# Side-chain preferences at a minibinder interface with a HEPN domain

A tyrosine projects from a helix of the HEPN domain-containing protein of Candidatus Woesearchaeota archaeon, with lysine, histidine, glutamate and isoleucine as neighbours. An 84-residue minibinder is modelled with its strands against this helix and the loop that follows. Every structure and outcome here is computed, and none rests on a binding measurement.

Target sequence: MKCFMEKHHFEQAKLWLEGAKYIASCATEDNNKYAVAVAMAVHSIIKANDTLTYKYLQEVAKRHDEAPKLFEEAIKRHGLDGKSSYKHIIYEAIGNKAKAEYRGAFFSKNDFESIRRNAEKFIKMIEELV

Starting binder: MVKNKDVEVIEEDGKLYAIIQGKTFDLSGQKSSYNPVPIDLKLDEVDFVYLNKIAPDEPNGYFLSIFLYDGRMFAIKVSDVEEV

The tyrosine is the target's Y91. Each round makes one or two swaps in the template, the best design so far, which is replaced only when a variant outranks it.

## The helix face around Y91

Round 1, D47→L + E58→R, ranks far worse than the start. Binder D47 forms a salt bridge with target K87 and a hydrogen bond with Y91, while binder E58 has no lasting contact. The variant cannot be placed reliably. Losing the aspartate is a plausible cause, though the swaps are not separated.

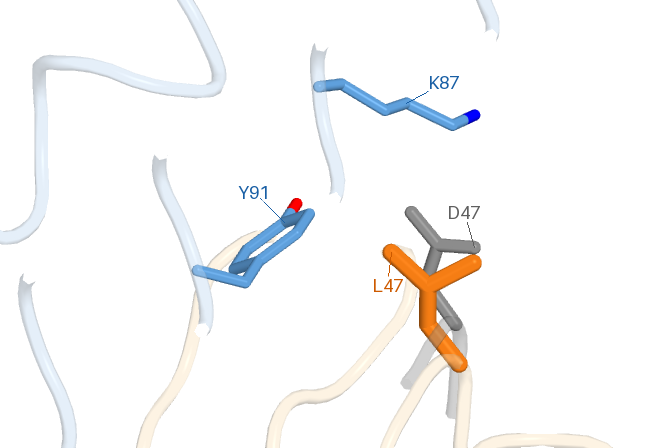
D47→L beside target K87 and Y91, with the old side chain gray, the new one orange and target residues blue. The close-ups each come from a single predicted structure, whose polar contacts are dashed; a bond that most other predictions lack is treated as absent in the text.

With F48→H in round 2, predicted binding is essentially unchanged. Histidine lies against target H88, Y91 and E92 as phenylalanine does, suggesting that either ring can serve. New hydrogen bonds to E92, from the histidine and binder N4, bring no net gain.

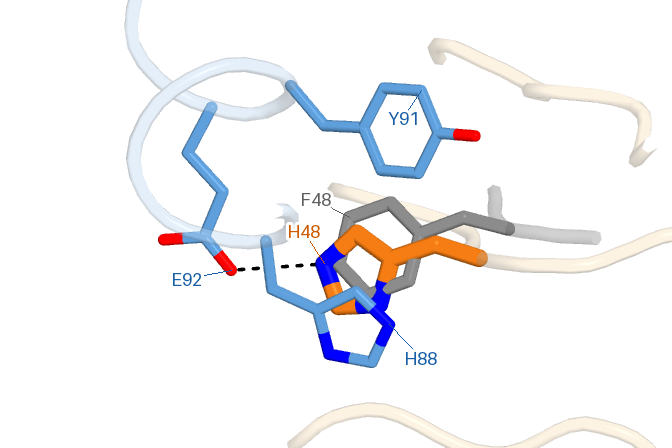
F48→H with target H88, Y91 and E92.

Round 3, K53→D + F67→M, is expected to reduce affinity sharply. In the template, binder K53 makes a backbone hydrogen bond with target K99, and binder F67 covers target Y91 and I94. The variant has no dependable binding mode, and either swap could be responsible.

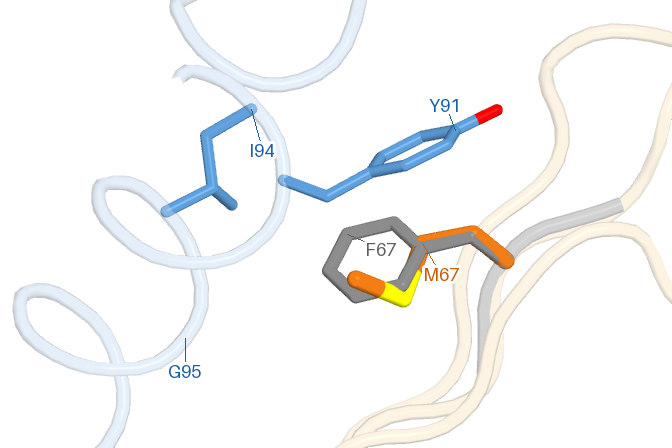
F67→M near target Y91, I94 and G95, with the variant laid onto the earlier pose.

F48→V, in round 4, gives much weaker predicted binding. The ring that meets target H88, Y91 and E92 is gone, and the binder's placement becomes uncertain. Short, branched valine probably cannot span the surface that phenylalanine or histidine covers.

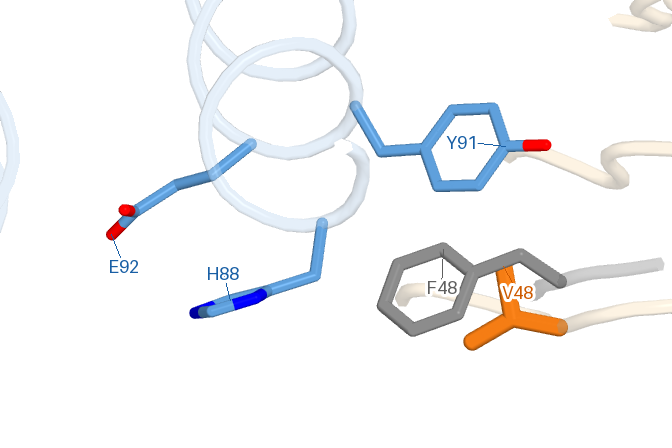
F48→V with target H88, Y91 and E92.

## Target E92 and the neighbouring turns

Round 5 introduces N4→Y, which is predicted to boost binding. The asparagine has no persistent partner, whereas tyrosine rests against target E92 and hydrogen-bonds to it. Binder K5 also gains a salt bridge to E92. The longer side chain appears to bring the first strand into the interface, and this variant becomes the template.

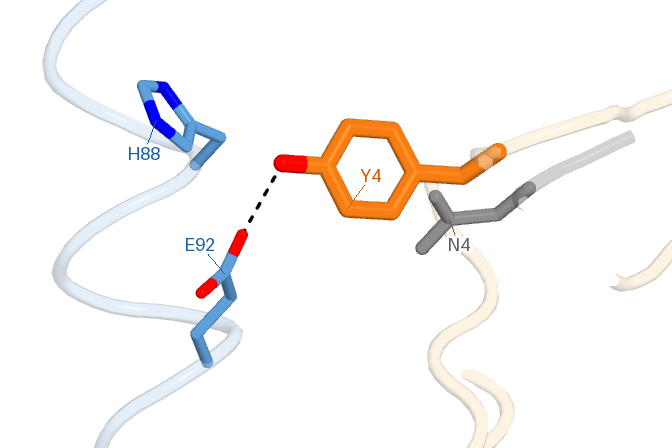
N4→Y with target H88 and E92.

The D47→F variant of round 6 is expected to be a far weaker binder. Phenylalanine can supply neither the salt bridge to target K87 nor the hydrogen bond to Y91, and no trustworthy complex emerges. Hydrophobic bulk seems a poor substitute for the carboxylate.

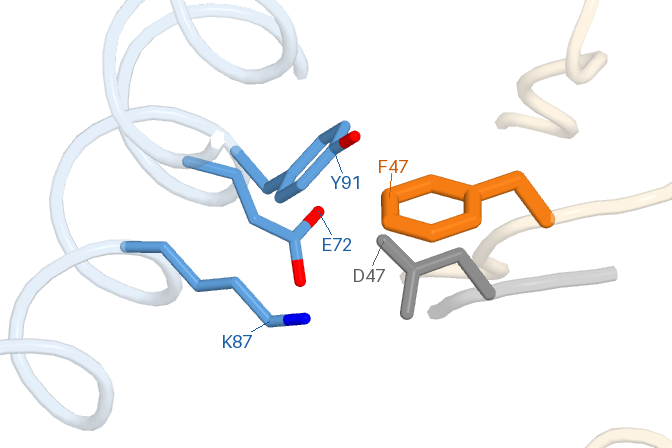
D47→F with target E72, K87 and Y91.

In round 7, F67→L ranks far worse. The phenylalanine lies across target Y91 and I94, but with leucine the binder finds no convincing position. Both side chains are hydrophobic, so the ring's size or flatness probably matters.

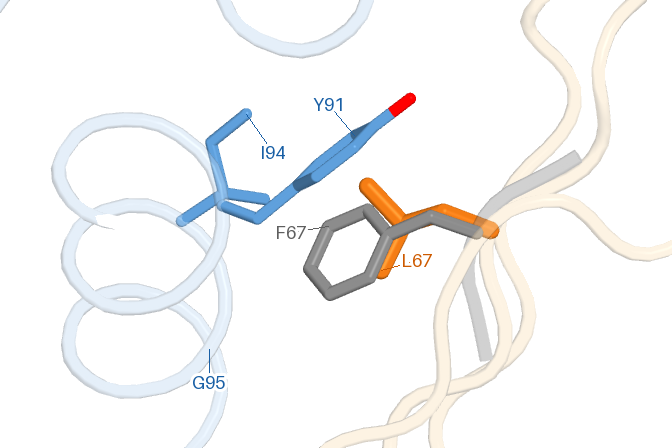
F67→L with target Y91, I94 and G95.

Y50→W, in round 8, is predicted to diminish binding. Tyrosine leans on target E92, and tryptophan extends that contact to G95 and N96. The wider footprint does not explain the decline, but it shows that more contact need not help.

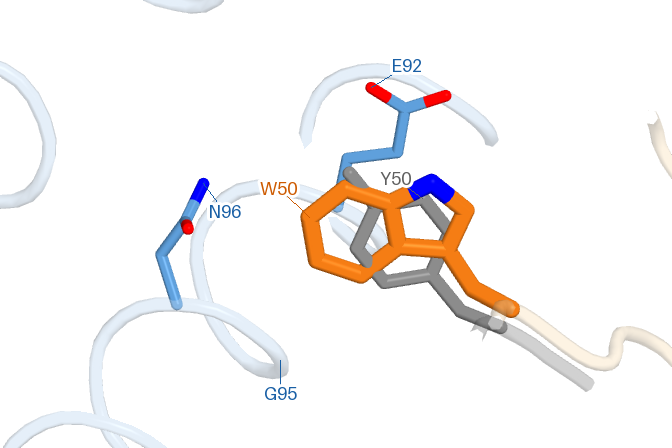
Y50→W with target E92, G95 and N96.

## The rim of the interface

Round 9 combines L68→T + Y69→K and ranks better. Binder position 68 only grazes target Y91 before and after, and binder position 69 has no stable contact in either form. The contacts offer no explanation, and neither swap can be credited alone. Both enter the template.

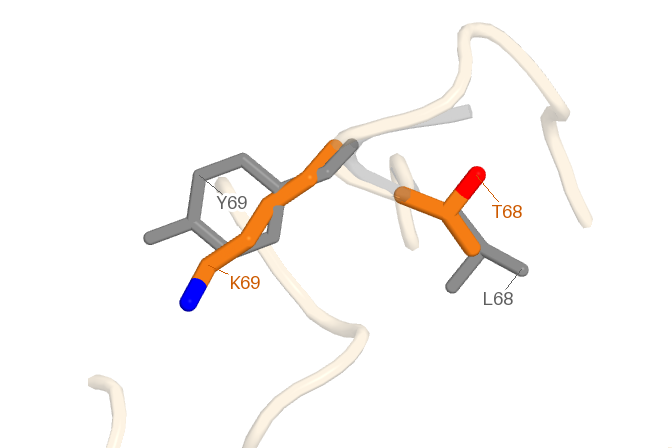
L68→T + Y69→K, with no target residue near enough to draw.

Y34→A leaves the ranking about level in round 10. The binder's loop tyrosine touches target A98 and alanine does not, so that contact appears dispensable. The template keeps Y34.

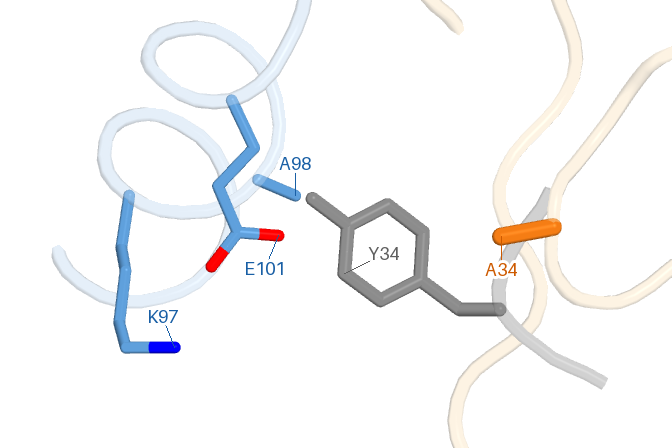
Y34→A with target K97, A98 and E101.

## Along the helix to the Y102 loop

Predicted binding is weaker with K5→R + F67→D in round 11. The template's K5 pairs with target E92, and its F67 covers target Y91 and I94. The variant sits differently, with R5 bridging to target D111 and D67 to target R117 and K121. A charge may be unwelcome on the original nonpolar patch, although the shift cannot be assigned to one swap.

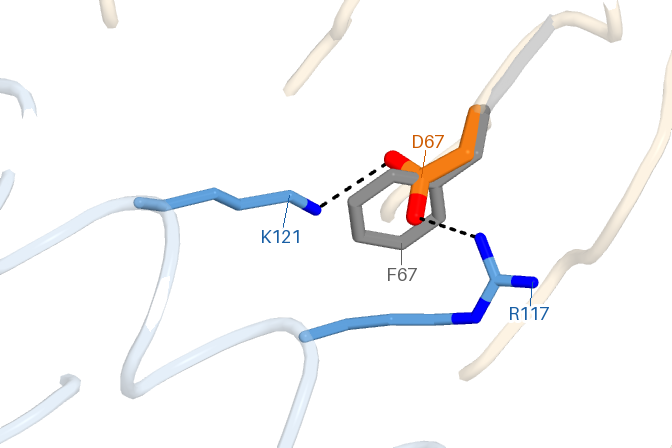
F67→D near target R117 and K121, with the old binder laid onto the new pose.

Round 12, F63→L, is expected to enhance affinity. Leucine keeps the contacts with target A98 and K99 and adds Y102, while binder I54 now reaches target A105. The smaller side chain may let the target loop settle more snugly against the binder. L63 is carried forward.

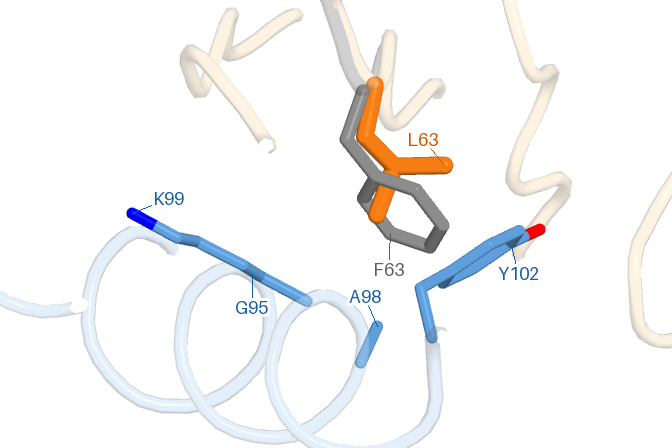
F63→L with target G95, A98, K99 and Y102.

In round 13, Y34→E ranks about the same. Tyrosine now only brushes target A98 and E101, and glutamate finds no regular partner. Binder Y50 gains contact with target G95, while hydrogen bonds from binder S33 to target Y102 and binder N52 to target N96 disappear. As with alanine, position 34 seems tolerant, and the template stands.

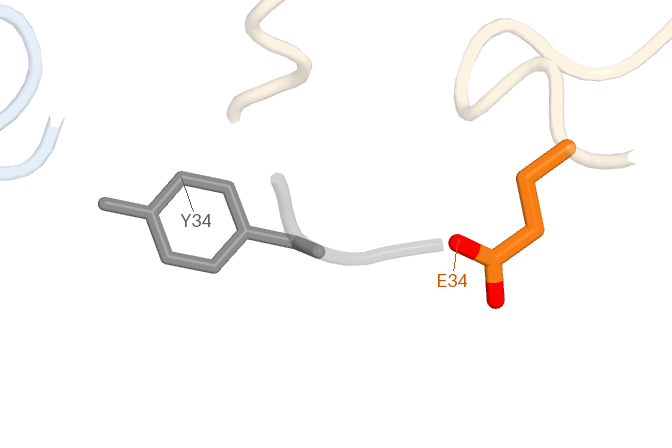
Y34→E, with the old binder laid onto the new pose and no target residue close enough to draw.

## The patch from K87 to I94

D47→I, in round 14, is predicted to diminish binding greatly. Isoleucine loses the salt bridge to target K87 and the hydrogen bond to Y91, whose side chain it scarcely reaches. Binder S33 also loses its bond to target Y102. New contacts from binder Y4 to target H88 and binder Y50 to target G95 do not compensate, again suggesting that position 47 needs its polar interactions.

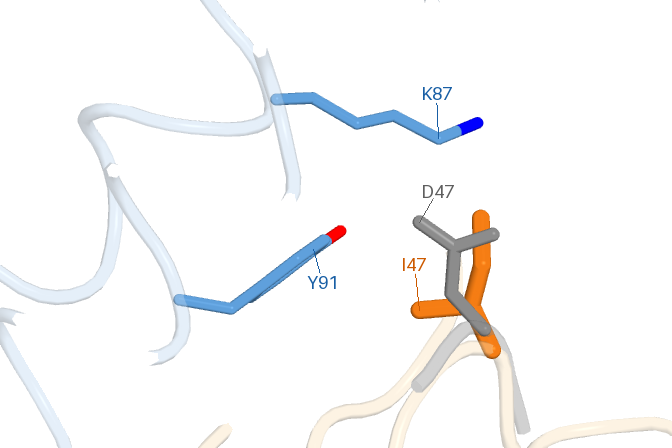
D47→I with target K87 and Y91.

Round 15, Y4→R + F48→T, ranks far worse. Binder position 4 gives up target E92 for contact with H88, threonine keeps target Y91 but loses H88, and binder K5 no longer pairs with E92. The result fits a preference for a ring at position 48, though both swaps may contribute.

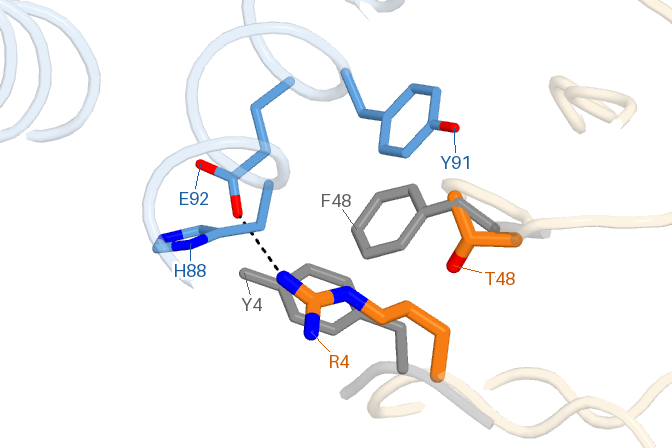
Y4→R + F48→T with target H88, Y91 and E92.

With F67→V, the design of round 16 is expected to be a much weaker binder. Valine touches target Y91 but falls short of I94. Binder D47 also stops resting on Y91, and binder N52 loses its hydrogen bond to target N96. Like leucine, valine seems unable to fill the ring's place.

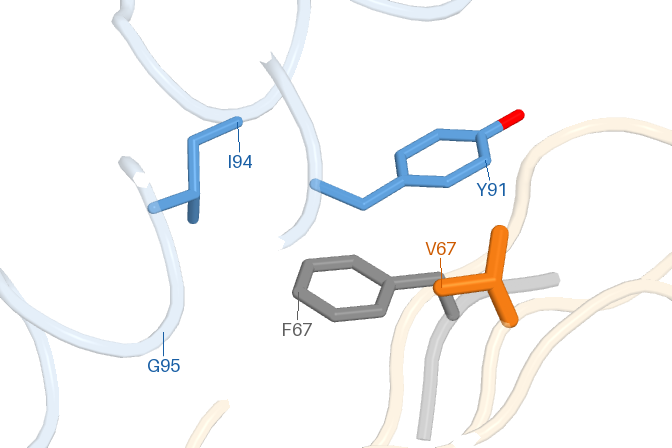
F67→V with target Y91, I94 and G95.

## The helix end and adjoining loop

Round 17, I54→Y, is expected to reduce affinity. The main-chain hydrogen bond with target F106 survives, but the side chain exchanges target Y102 and A105 for K99. Although binder Y34 gains a hydrogen bond to target K97, isoleucine probably fits the loop more closely.

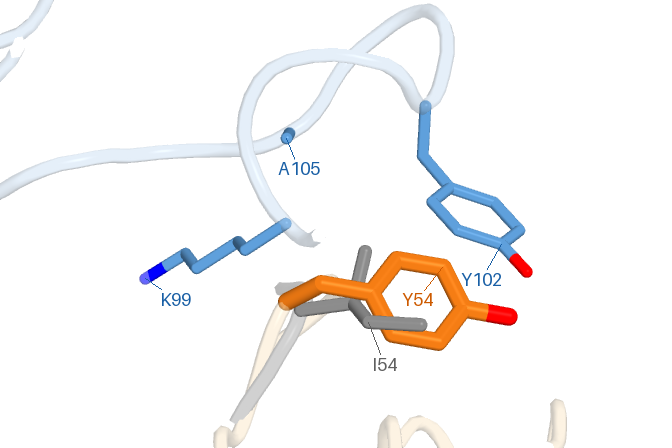
I54→Y with target K99, Y102 and A105.

A75→L, in round 18, leaves predicted binding much as it is. Alanine just skims target Y102, whereas leucine sits against A98, and binder Y50 picks up target G95. These contacts bring no evident benefit, and the swap is not kept.

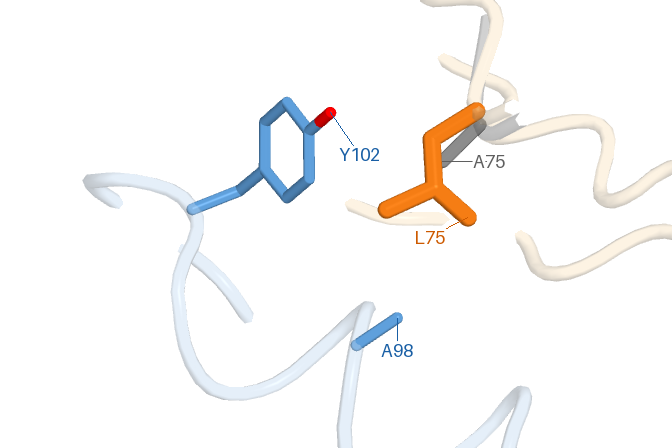
A75→L with target A98 and Y102.

## The interface as a whole

The best design carries N4→Y + F63→L + L68→T + Y69→K. It ranks far better than the start, and its interface is predicted with confidence.

Final binder: MVKYKDVEVIEEDGKLYAIIQGKTFDLSGQKSSYNPVPIDLKLDEVDFVYLNKIAPDEPNGYLLSIFTKDGRMFAIKVSDVEEV

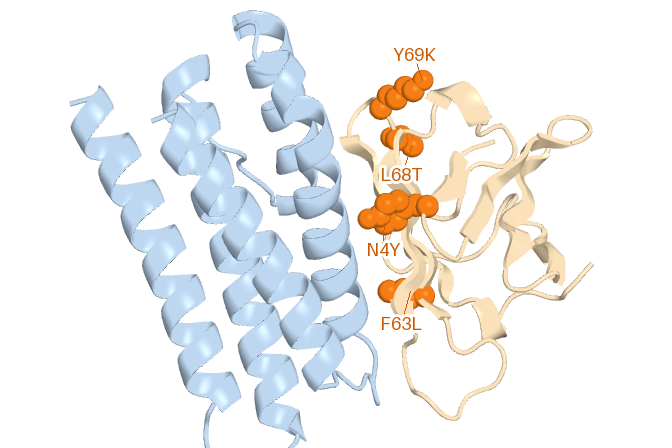
The final complex, with the target pale blue, the binder pale orange and side chains that differ from the start as orange spheres.

The predictions favor a binder that surrounds target Y91 with an aspartate at position 47, which also pairs with target K87, a phenylalanine or histidine at 48, reaching target H88, and a phenylalanine at 67, reaching target I94. Beside this core, they favor tyrosine at binder position 4, engaging target E92 together with binder K5, and tyrosine over tryptophan at 50.

Toward target Y102, the preference turns aliphatic, with leucine at binder position 63 and isoleucine at 54 outranking the aromatic alternatives tried. Binder T68 and K69 are favored as a pair for reasons the contacts leave open, while positions 34 and 75 tolerate the swaps tested. The changes to avoid, on these predictions, are hydrophobic replacements for binder D47, loss of the ring at 48 or 67, and bulky rings at 54 or 63.